Designing a nanobody against HMG-CoA reductase 1 from Gemmatimonadaceae

How does a protein grip a surface made largely of phenylalanine, leucine and proline? These side chains form no conventional hydrogen bonds, so a partner must match their shapes and find polar contacts elsewhere. Such is our site on hydroxymethylglutaryl-CoA reductase (NADPH) 1 from Gemmatimonadaceae, of which the sequence shown may be a single domain. All structures and outcomes here are computed, with predicted complexes judged at their interface, and none is measured.

Target: MFFQSMLKKLYTIGSLQATDDGFRFQLKNRLLPAKLLGVRRVAVDGRDVPLDGAELVTGDGRVLRPSDVSPATPLEFDLGETFDVRLRGAPLAPGPHAIAIEFSSEPFGALALDVEDTLAG

Starting nanobody: QVQLQESGGGLVQPGGSLRLSCAASGSIFNIIVIGWYRQVPGKERELVATISSNGQINFADSARGRFTISRGNAKNTVYLQMNNLKPEDTAVYYCWSLTRGSGLTDTWGQGTQVTVSS

The two are predicted to dock like this:
């Protein structure tokens, strides 16, 4: 399906980076305007990453937690906007990693994407 | 199911205008997004413009300021008004829709050729 292949373009290939306490990547809306209603899951190499320490950093510098985003408090995600997604966890080895992201949106509902990105050594 | 039929393509000189139409039929009230993509041979289809069921409009940068998109009163026709056309706009223009039934599905029209010849 064409739409599913477009979803992978939300992820900025090359944005995977190690941080002091985990890793980060960027999402950029290159698709269609949407509202984010919730972050359901992030997984790396098939293993779920806990979301209770996660942060979403907007392009204008606001810091949000996944728990701040709900159907009652939706987050606008317009065309061209970015989120830096920061996650806490064990260090990732350099090299390719499979990243899976599941989220809820309006008007599209539940969405899932899977990509491969490379962590530079 | 939704079926899409484009019309309005043709040959035009640089700086000219064309209006494309997309007639939608079938389960048209299940459409959540409808709009236009274009394709040059050997390249991927690229976004031109979309309009959502709530009227929200989205343009690719290459189209912004030159093209407008609108939906007819009965919501079964989508128009792309293309102004100040350039040779780079030469492509097959496809109507595309995203529908929600039991899940998300997308549908393409057959395409209409736009040729901008200097």
């Amino acid at each position: 399906m064409f739409f599913q292949s477009m979803l992978k373009k939300l992820y900025t290939i090359g944005s995977l980076q190690a941080t002091d306490d985990g890793f980060r990547f960027q999402l950029k809306n290159r698709l269609l305007p949407a509202k984010l209603l919730g972050v359901r899951r992030v997984a790396v190499d098939g293993r779920d990453v806990p979301l209770d320490g996660a942060e979403l950093v907007t392009g204008d510098g606001r810091v949000l937690r996944p728990s701040d985003v709900s159907p009652a408090t939706p987050l606008e995600f317009d065309l061209g906007e970015t989120f830096d997604v920061r996650l806490r966890g064990a260090p990732l080895a350099p090299g390719p990693h499979a990243i899976a992201i599941e989220f809820s949106s309006e008007p599209f509902g539940a969405l899932a994407l899977d990509v491969e990105d490379t962590l530079a050594g | 199911q939704v079926q899409l039929q484009e019309s309005g393509g043709g040959l035009v000189q640089p700086g000219g205008s064309l209006r494309l139409s997309c007639a939608a039929s079938g389960s048209i009230f299940n459409i959540i997004v409808i709009g236009w993509y274009r394709q040059v041979p050997g390249k991927e289809r690229e976004l031109v413009a979309t309009i959502s069921s709530n009227g929200q409009i989205n343009f690719a940068d290459s189209a912004r300021g030159r093209f407008t998109i609108s939906r007819g009163n009965a919501k079964n026709t989508v128009y792309l008004q293309m102004n100040n056309l350039k040779p780079e706009d030469t492509a097959v223009y496809y109507c595309w829709s995203l529908t929600r039934g039991s899940g998300l599905t997308d549908t393409w029209g057959q395409g209409t050729q736009v040729t901008v010849s200097s």

Numbering runs sequentially along each chain, without an antibody scheme. Every change is in the binder, and each variant is compared with the parent sequence, the best design up to that point.

Variant 1. The changes are I32G+V33T+W96Y+T105L. In the binder, I32 and V33 of CDR1 pack against target F108, while in CDR3 W96 meets target F2 and F3 and T105 grazes target M1. The combination is predicted to impair binding severely. No reliable complex emerges. Trimming nonpolar surface from both phenylalanine patches may be responsible, though no single change can be blamed.

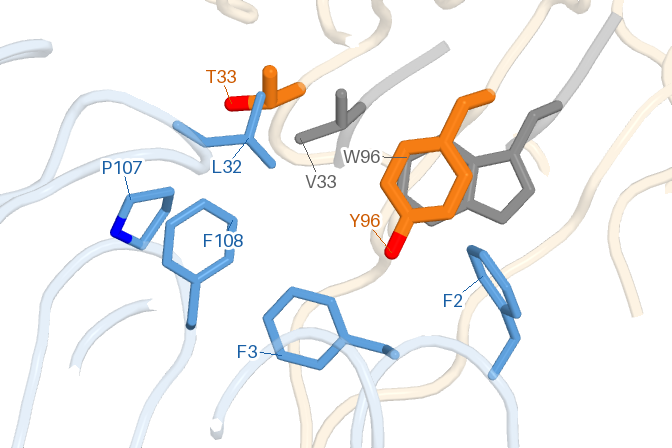
W96Y and V33T near target F2, F3 and F108, with old side chains in gray, new ones in orange and target residues in blue. Throughout, dashed lines are the polar contacts of just the one model drawn; only those that persist from model to model count as bonds in the text.

Variant 2. I32W+V33M+Q56I+N58W replaces the same CDR1 pair on target F108, along with CDR2 residues Q56, which brushes target P33, and N58, which rests against it. Predicted binding is greatly impaired, and the model cannot place the nanobody with confidence. Two added tryptophans may be more than this arrangement can accommodate.

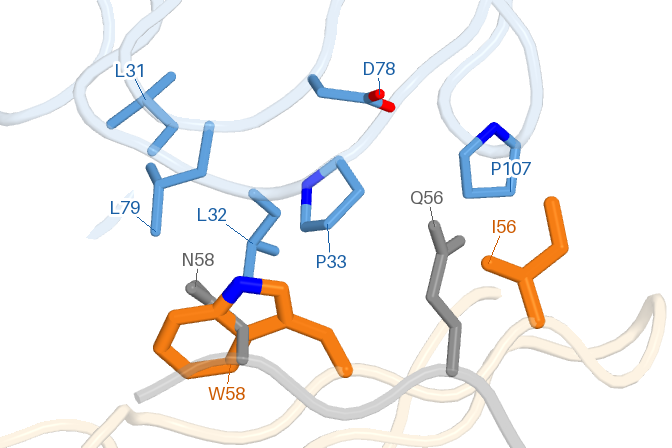
N58W and Q56I beside target L31, L32 and P33.

Variant 3. T50R+W96Q+L98F+D106E involves T50 of CDR2, on target L32, and three CDR3 residues. W96 contacts target F2 and F3, L98 spans target F3 and F108, and D106 lies against target M1 and F2, hydrogen bonding to the backbone of F2 and F3. This set is predicted to impair binding badly, leaving no dependable pose. Arginine and glutamine plausibly suit the oily surface poorly, and the longer glutamate may misplace its carboxylate.

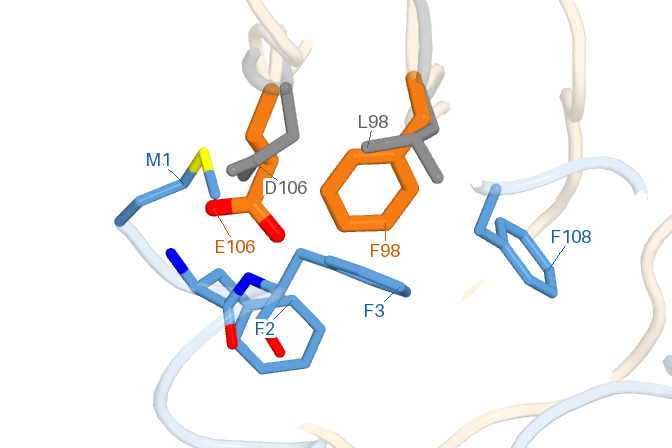
L98F and D106E, laid onto the parent's pose, near target M1, F2, F3 and F108.

Variant 4. R100I replaces a CDR3 arginine that hydrogen bonds to the backbone of target F108. The change is predicted to impair binding. Isoleucine makes no lasting contact with the target, probably because it lacks both the reach and the polar tip of arginine.

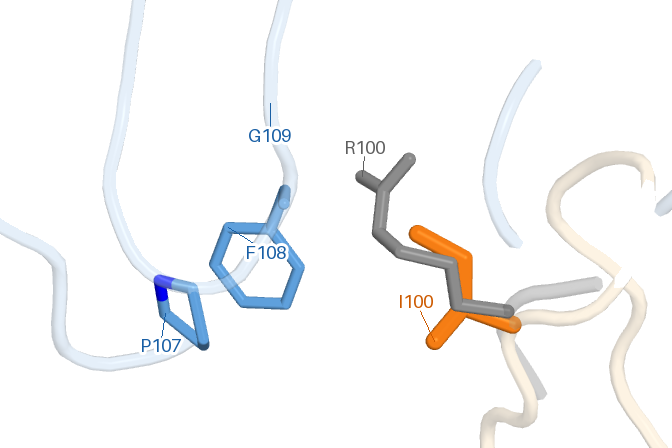
R100I beside target P107, F108 and G109.

Variant 5. In I32L+L98I+L104Y+D106T, the outgoing I32, L98 and L104 cover target F108 and F3 between them, and D106 binds the backbone of target F2 and F3. A large impairment of binding is predicted. The pose becomes too uncertain to read contacts from. Losing the carboxylate may matter, as may altered branching, since leucine and isoleucine fill space differently.

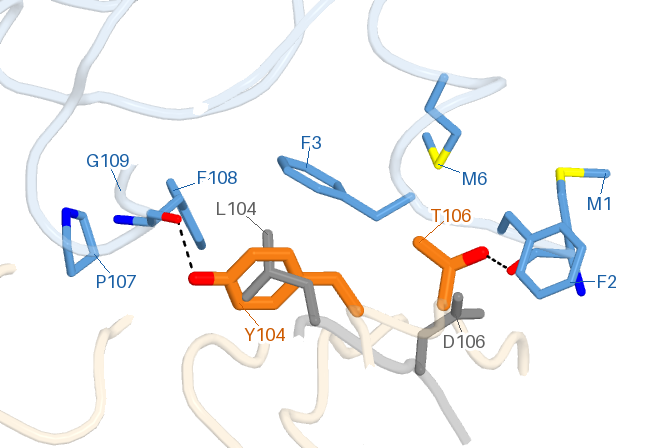
L104Y and D106T near target M1, F2, F3 and F108.

Variant 6. R100K again replaces the arginine bonded to the backbone of target F108. Predicted binding is essentially unchanged. Lysine only skims target P107, F108 and G109, so that hydrogen bond appears dispensable. Set beside isoleucine, this suggests that a long, positively charged side chain is what suits the position. The parent sequence keeps arginine.

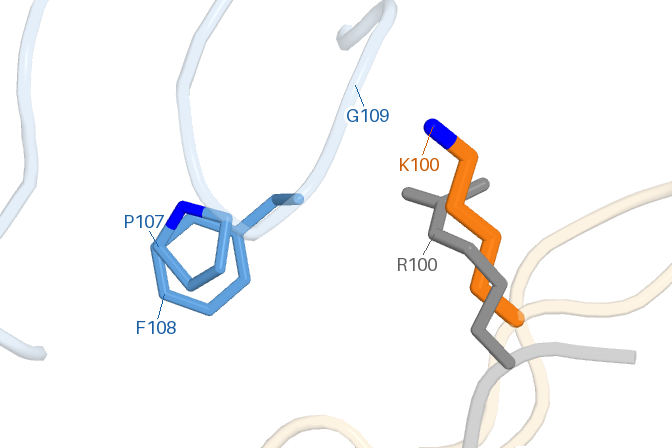
R100K next to target P107, F108 and G109.

Variant 7. Q56L+F59I+L104T+T105Y alters L104, packed on target F3, and three peripheral residues: Q56, F59 and T105 graze target P33, L79 and M1, respectively. Together they are predicted to impair binding. Binder L56 and Y105 stay marginal, and I59 loses contact. T104 still meets target F3 and hydrogen bonds to the backbone of target F108, but binder R100 loses its own bond there. The exchange may not repay the loss of leucine's nonpolar surface.

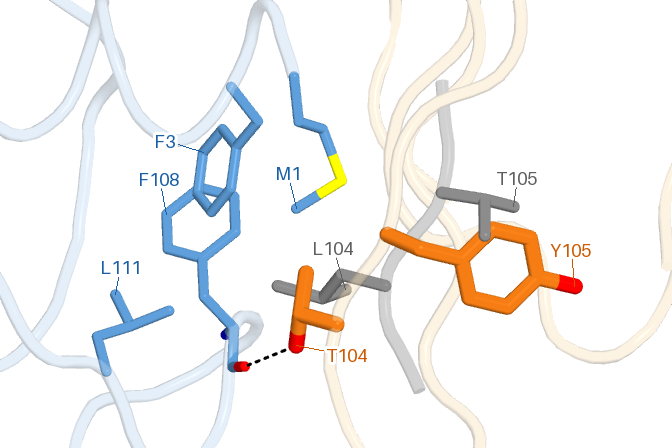
L104T and T105Y near target M1, F3, F108 and L111.

Variant 8. T50Y replaces the CDR2 threonine resting on target L32. It is predicted to improve binding and enters the parent sequence. Tyrosine packs against target L32, P107 and F108 and hydrogen bonds to the backbone of target P33. Binder V33 gains contact with target P107, while binder W96 loses target F2 and F3. Bridging two target loops with one side chain apparently outweighs that loss.

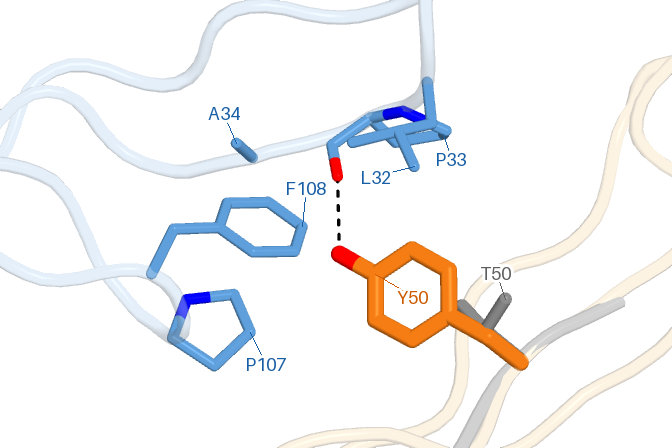
T50Y, with the old binder laid onto the new pose, among target L32, P33, P107 and F108.

Variant 9. N58I exchanges the asparagine lying against target P33. The model predicts that this impairs binding. Isoleucine still packs on the proline and binder W96 regains target F2 and F3, but binder Y50 loses target P107 and F108, and D106 no longer packs on target F3. The cost probably comes from disturbing neighboring contacts in this parent sequence.

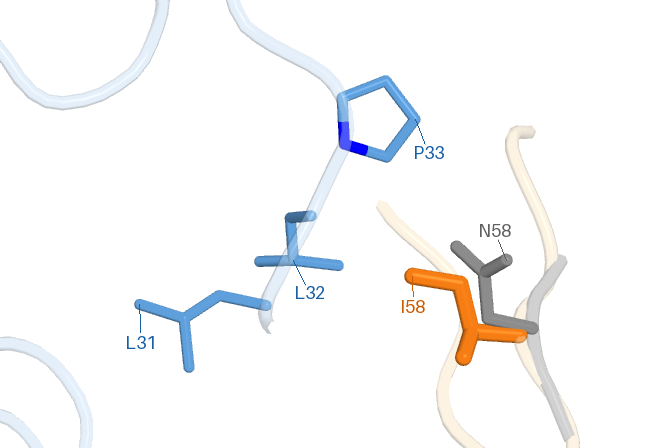
N58I, with the old binder laid onto the new pose, beside target L31, L32 and P33.

Variant 10. I32F+L98F+R100Y+L104M replaces I32, L98 and L104, which cover target F108 and F3, and R100, now only skimming target P107 to G109. Binding is predicted to be heavily impaired, with no credible placement of the nanobody. Three new rings may crowd target F108, and the positive charge is gone too.

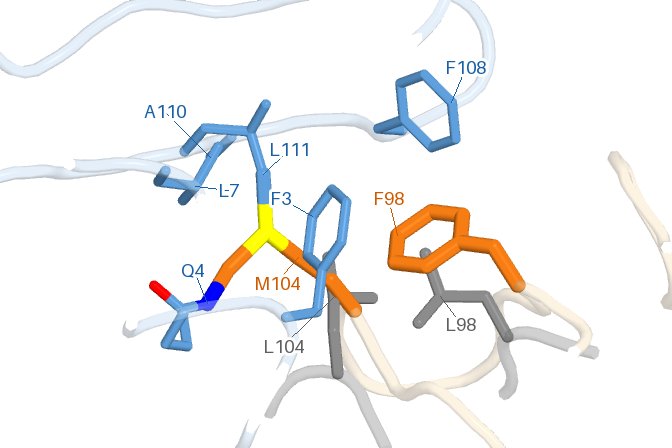
L104M and L98F near target F3, F108 and L111.

Variant 11. Y50T+S52G+L98F+L104D removes the bridging tyrosine, the CDR2 serine on target P107, and both leucines on target F3. These changes are predicted to impair binding sharply. Binder T50 just reaches target L32, G52 makes no stable contact, and D104 only grazes target M1. F98 still packs on target F3 and F108, W96 returns to target F2 and F3, and R100 bonds to the backbone of target A110. These gains seem too small to offset the lost packing.

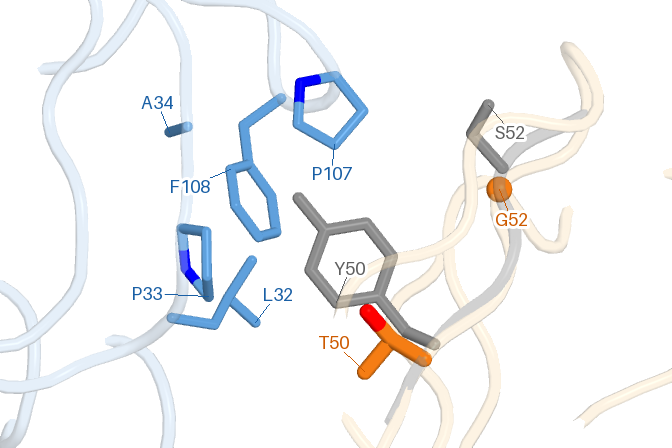
Y50T and S52G near target L32, P33, P107 and F108.

Variant 12. I32T+V33E+Y50S+L104Y alters I32, V33 and Y50, which together cover target P107 and F108, and L104 on target F3. The prediction is that binding is severely impaired. No trustworthy pose remains, plausibly because polar groups, one of them charged, now face a hydrophobic loop.

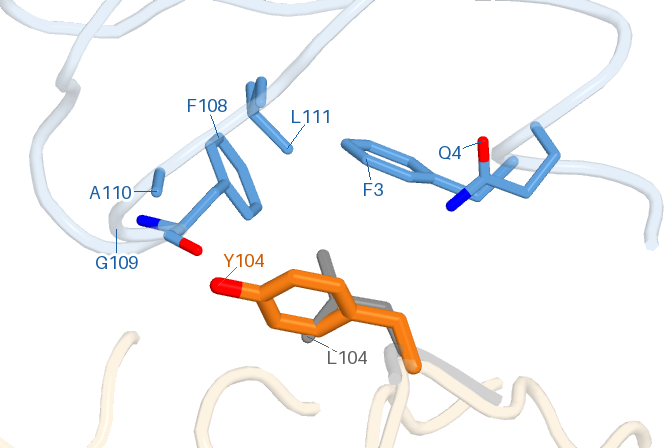
L104Y, laid onto the parent's pose, near target F3, F108 and L111.

Variant 13. G101N adds a side chain at a CDR3 position with no stable target contact. It is predicted to leave binding about the same. Asparagine also stays clear of the target, which likely explains the tolerance, and the parent sequence retains glycine.

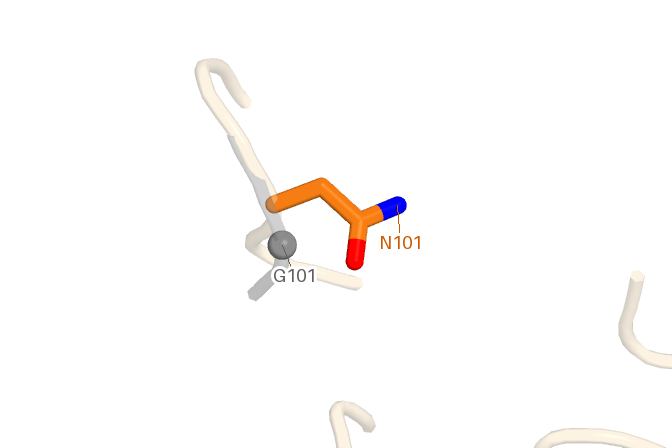
G101N, with no target residue close enough to draw.

Variant 14. Y50F deletes only the hydroxyl of the tyrosine that contacts target L32, P107 and F108 and bonds to the backbone of target P33. This is predicted to impair binding. Phenylalanine keeps just target L32, although binder W96 recovers target F3. The hydroxyl's bond probably holds the ring where it can reach both loops.

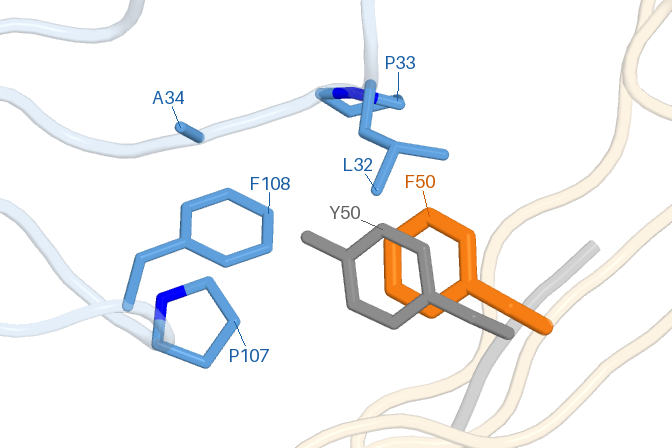
Y50F among target L32, P33, P107 and F108.

Variant 15. Y50T+S52Y+Q56K+N58I reworks CDR2, where Y50 bridges the two target loops, S52 meets target P107, Q56 brushes target K35 and E106, and N58 lies on target P33. The set is predicted to improve binding and becomes the parent sequence. Binder Y52 now bonds to the backbone of target P33 and packs on P107, while T50 and K56 make only glancing contacts and I58 rests on target P33. Binder W96 regains target F2 and F3, though V33 loses target P107 and D106 stops packing on target F3. Moving the tyrosine seems to let it and W96 work together, perhaps also making I58 acceptable, but no change is isolated.

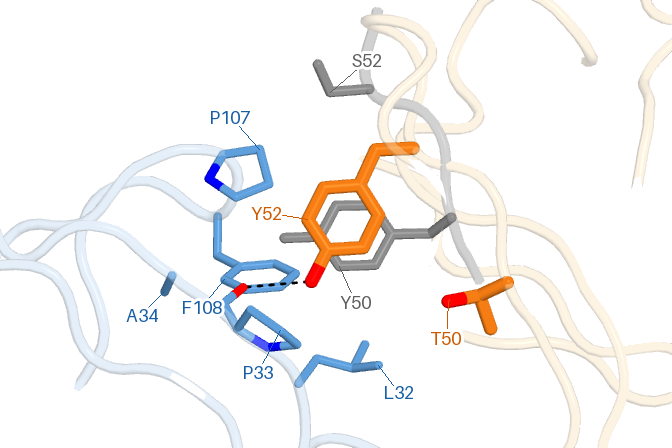
Y50T and S52Y beside target L32, P33, P107 and F108.

Variant 16. Y52W+W96F+L104V+T105G replaces Y52, on target P33 and P107; W96, on target F2, F3 and L32; L104, on target F3; and T105, now packed on target M1. Predicted binding is greatly impaired. Binder W52 packs widely, on target L32, P33, P107 and F108, and V104 and I32 add contacts. However, binder positions 52 and 100 lose their hydrogen bonds, F96 keeps only target F2, and G105 loses contact. Extra packing apparently cannot make up for these losses.

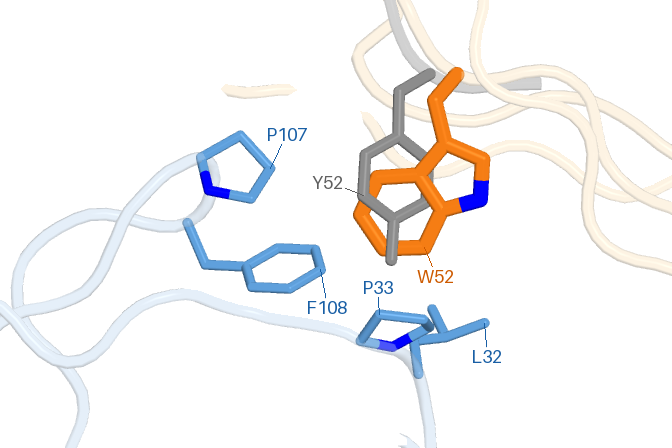
Y52W among target L32, P33, P107 and F108.

Variant 17. N30R+N54S+I57L+G101N spans all three CDRs, at positions without stable target contacts. The combination is predicted to improve binding and is carried into the parent sequence. None of the new residues engages the target either, so contacts do not explain the gain. G101N alone was neutral earlier, and any effect through loop shape or charge is conjecture.

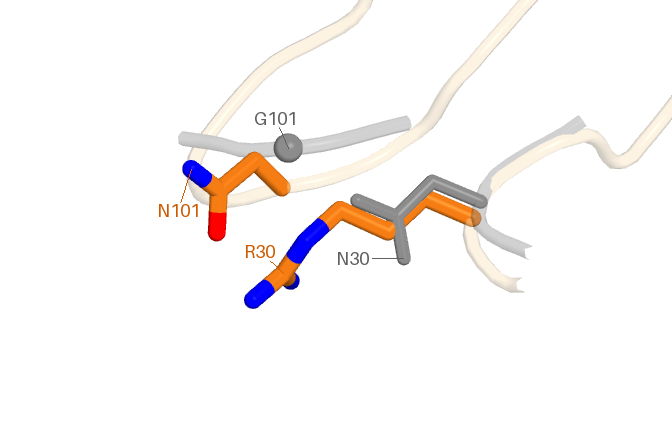
N30R and G101N, with no target residue near enough to draw.

Variant 18. T50I replaces the restored threonine, which only brushes target L32. Here the change is predicted to impair binding. Isoleucine comes no closer to real packing, and binder L47 loses target L32 while W96 gains target M6. The larger side chain may be displacing its neighbors without contributing itself.

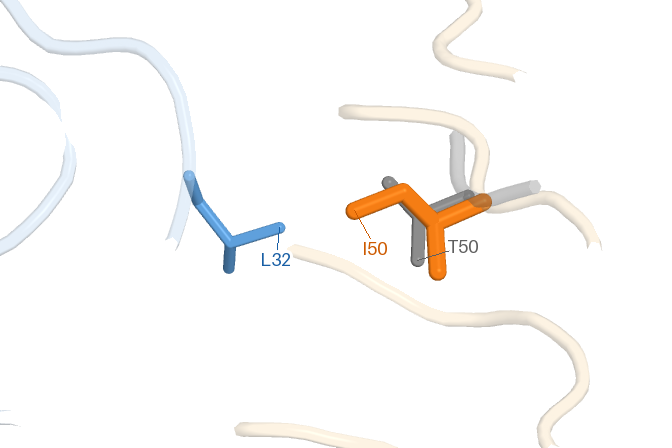
T50I next to target L32.

The best design overall is variant 17, which carries N30R+S52Y+N54S+Q56K+I57L+N58I+G101N relative to the start. It is predicted to improve binding greatly over the starting nanobody, and its interface is modelled with confidence.

Final sequence: QVQLQESGGGLVQPGGSLRLSCAASGSIFRIIVIGWYRQVPGKERELVATIYSSGKLIFADSARGRFTISRGNAKNTVYLQMNNLKPEDTAVYYCWSLTRNSGLTDTWGQGTQVTVSS

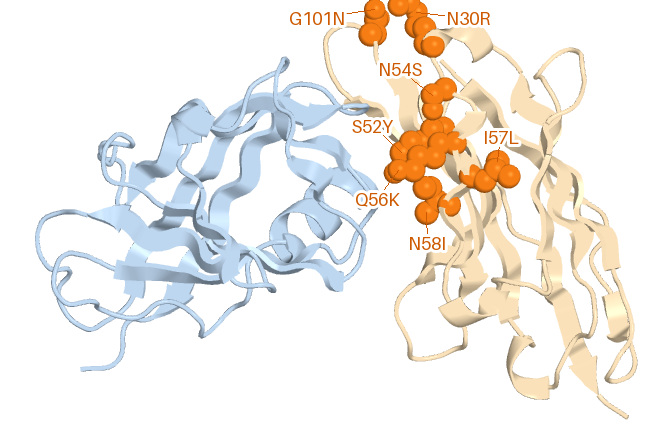
The final complex, with the target in pale blue, the binder in pale orange and side chains that differ from the start as orange spheres.

What does this target want? The predictions favor close nonpolar cover for its phenylalanines: binder W96, L98 and L104 on target F3, I32 and L98 on target F108, and W96 with framework Y37 and W108 on target F2. Binder L47 and W96 meet target L32, and I58 meets target P33. The CDR1 and CDR3 packing residues were changed only in groups, so their individual importance is uncertain.

Polar contacts go mainly to the target's backbone. The predictions favor a CDR2 tyrosine that bonds to target P33 and packs on P107, best seen at binder position 52 with threonine at 50, and arginine or lysine at 100. The final model also retains binder D106 bonded to the backbone of target F2, and a salt bridge from binder E44 to target K9. They disfavor removing the tyrosine's hydroxyl, putting isoleucine at 50 or 100, and reshaping several packing residues at once, whether with bulky rings or with polar and charged groups.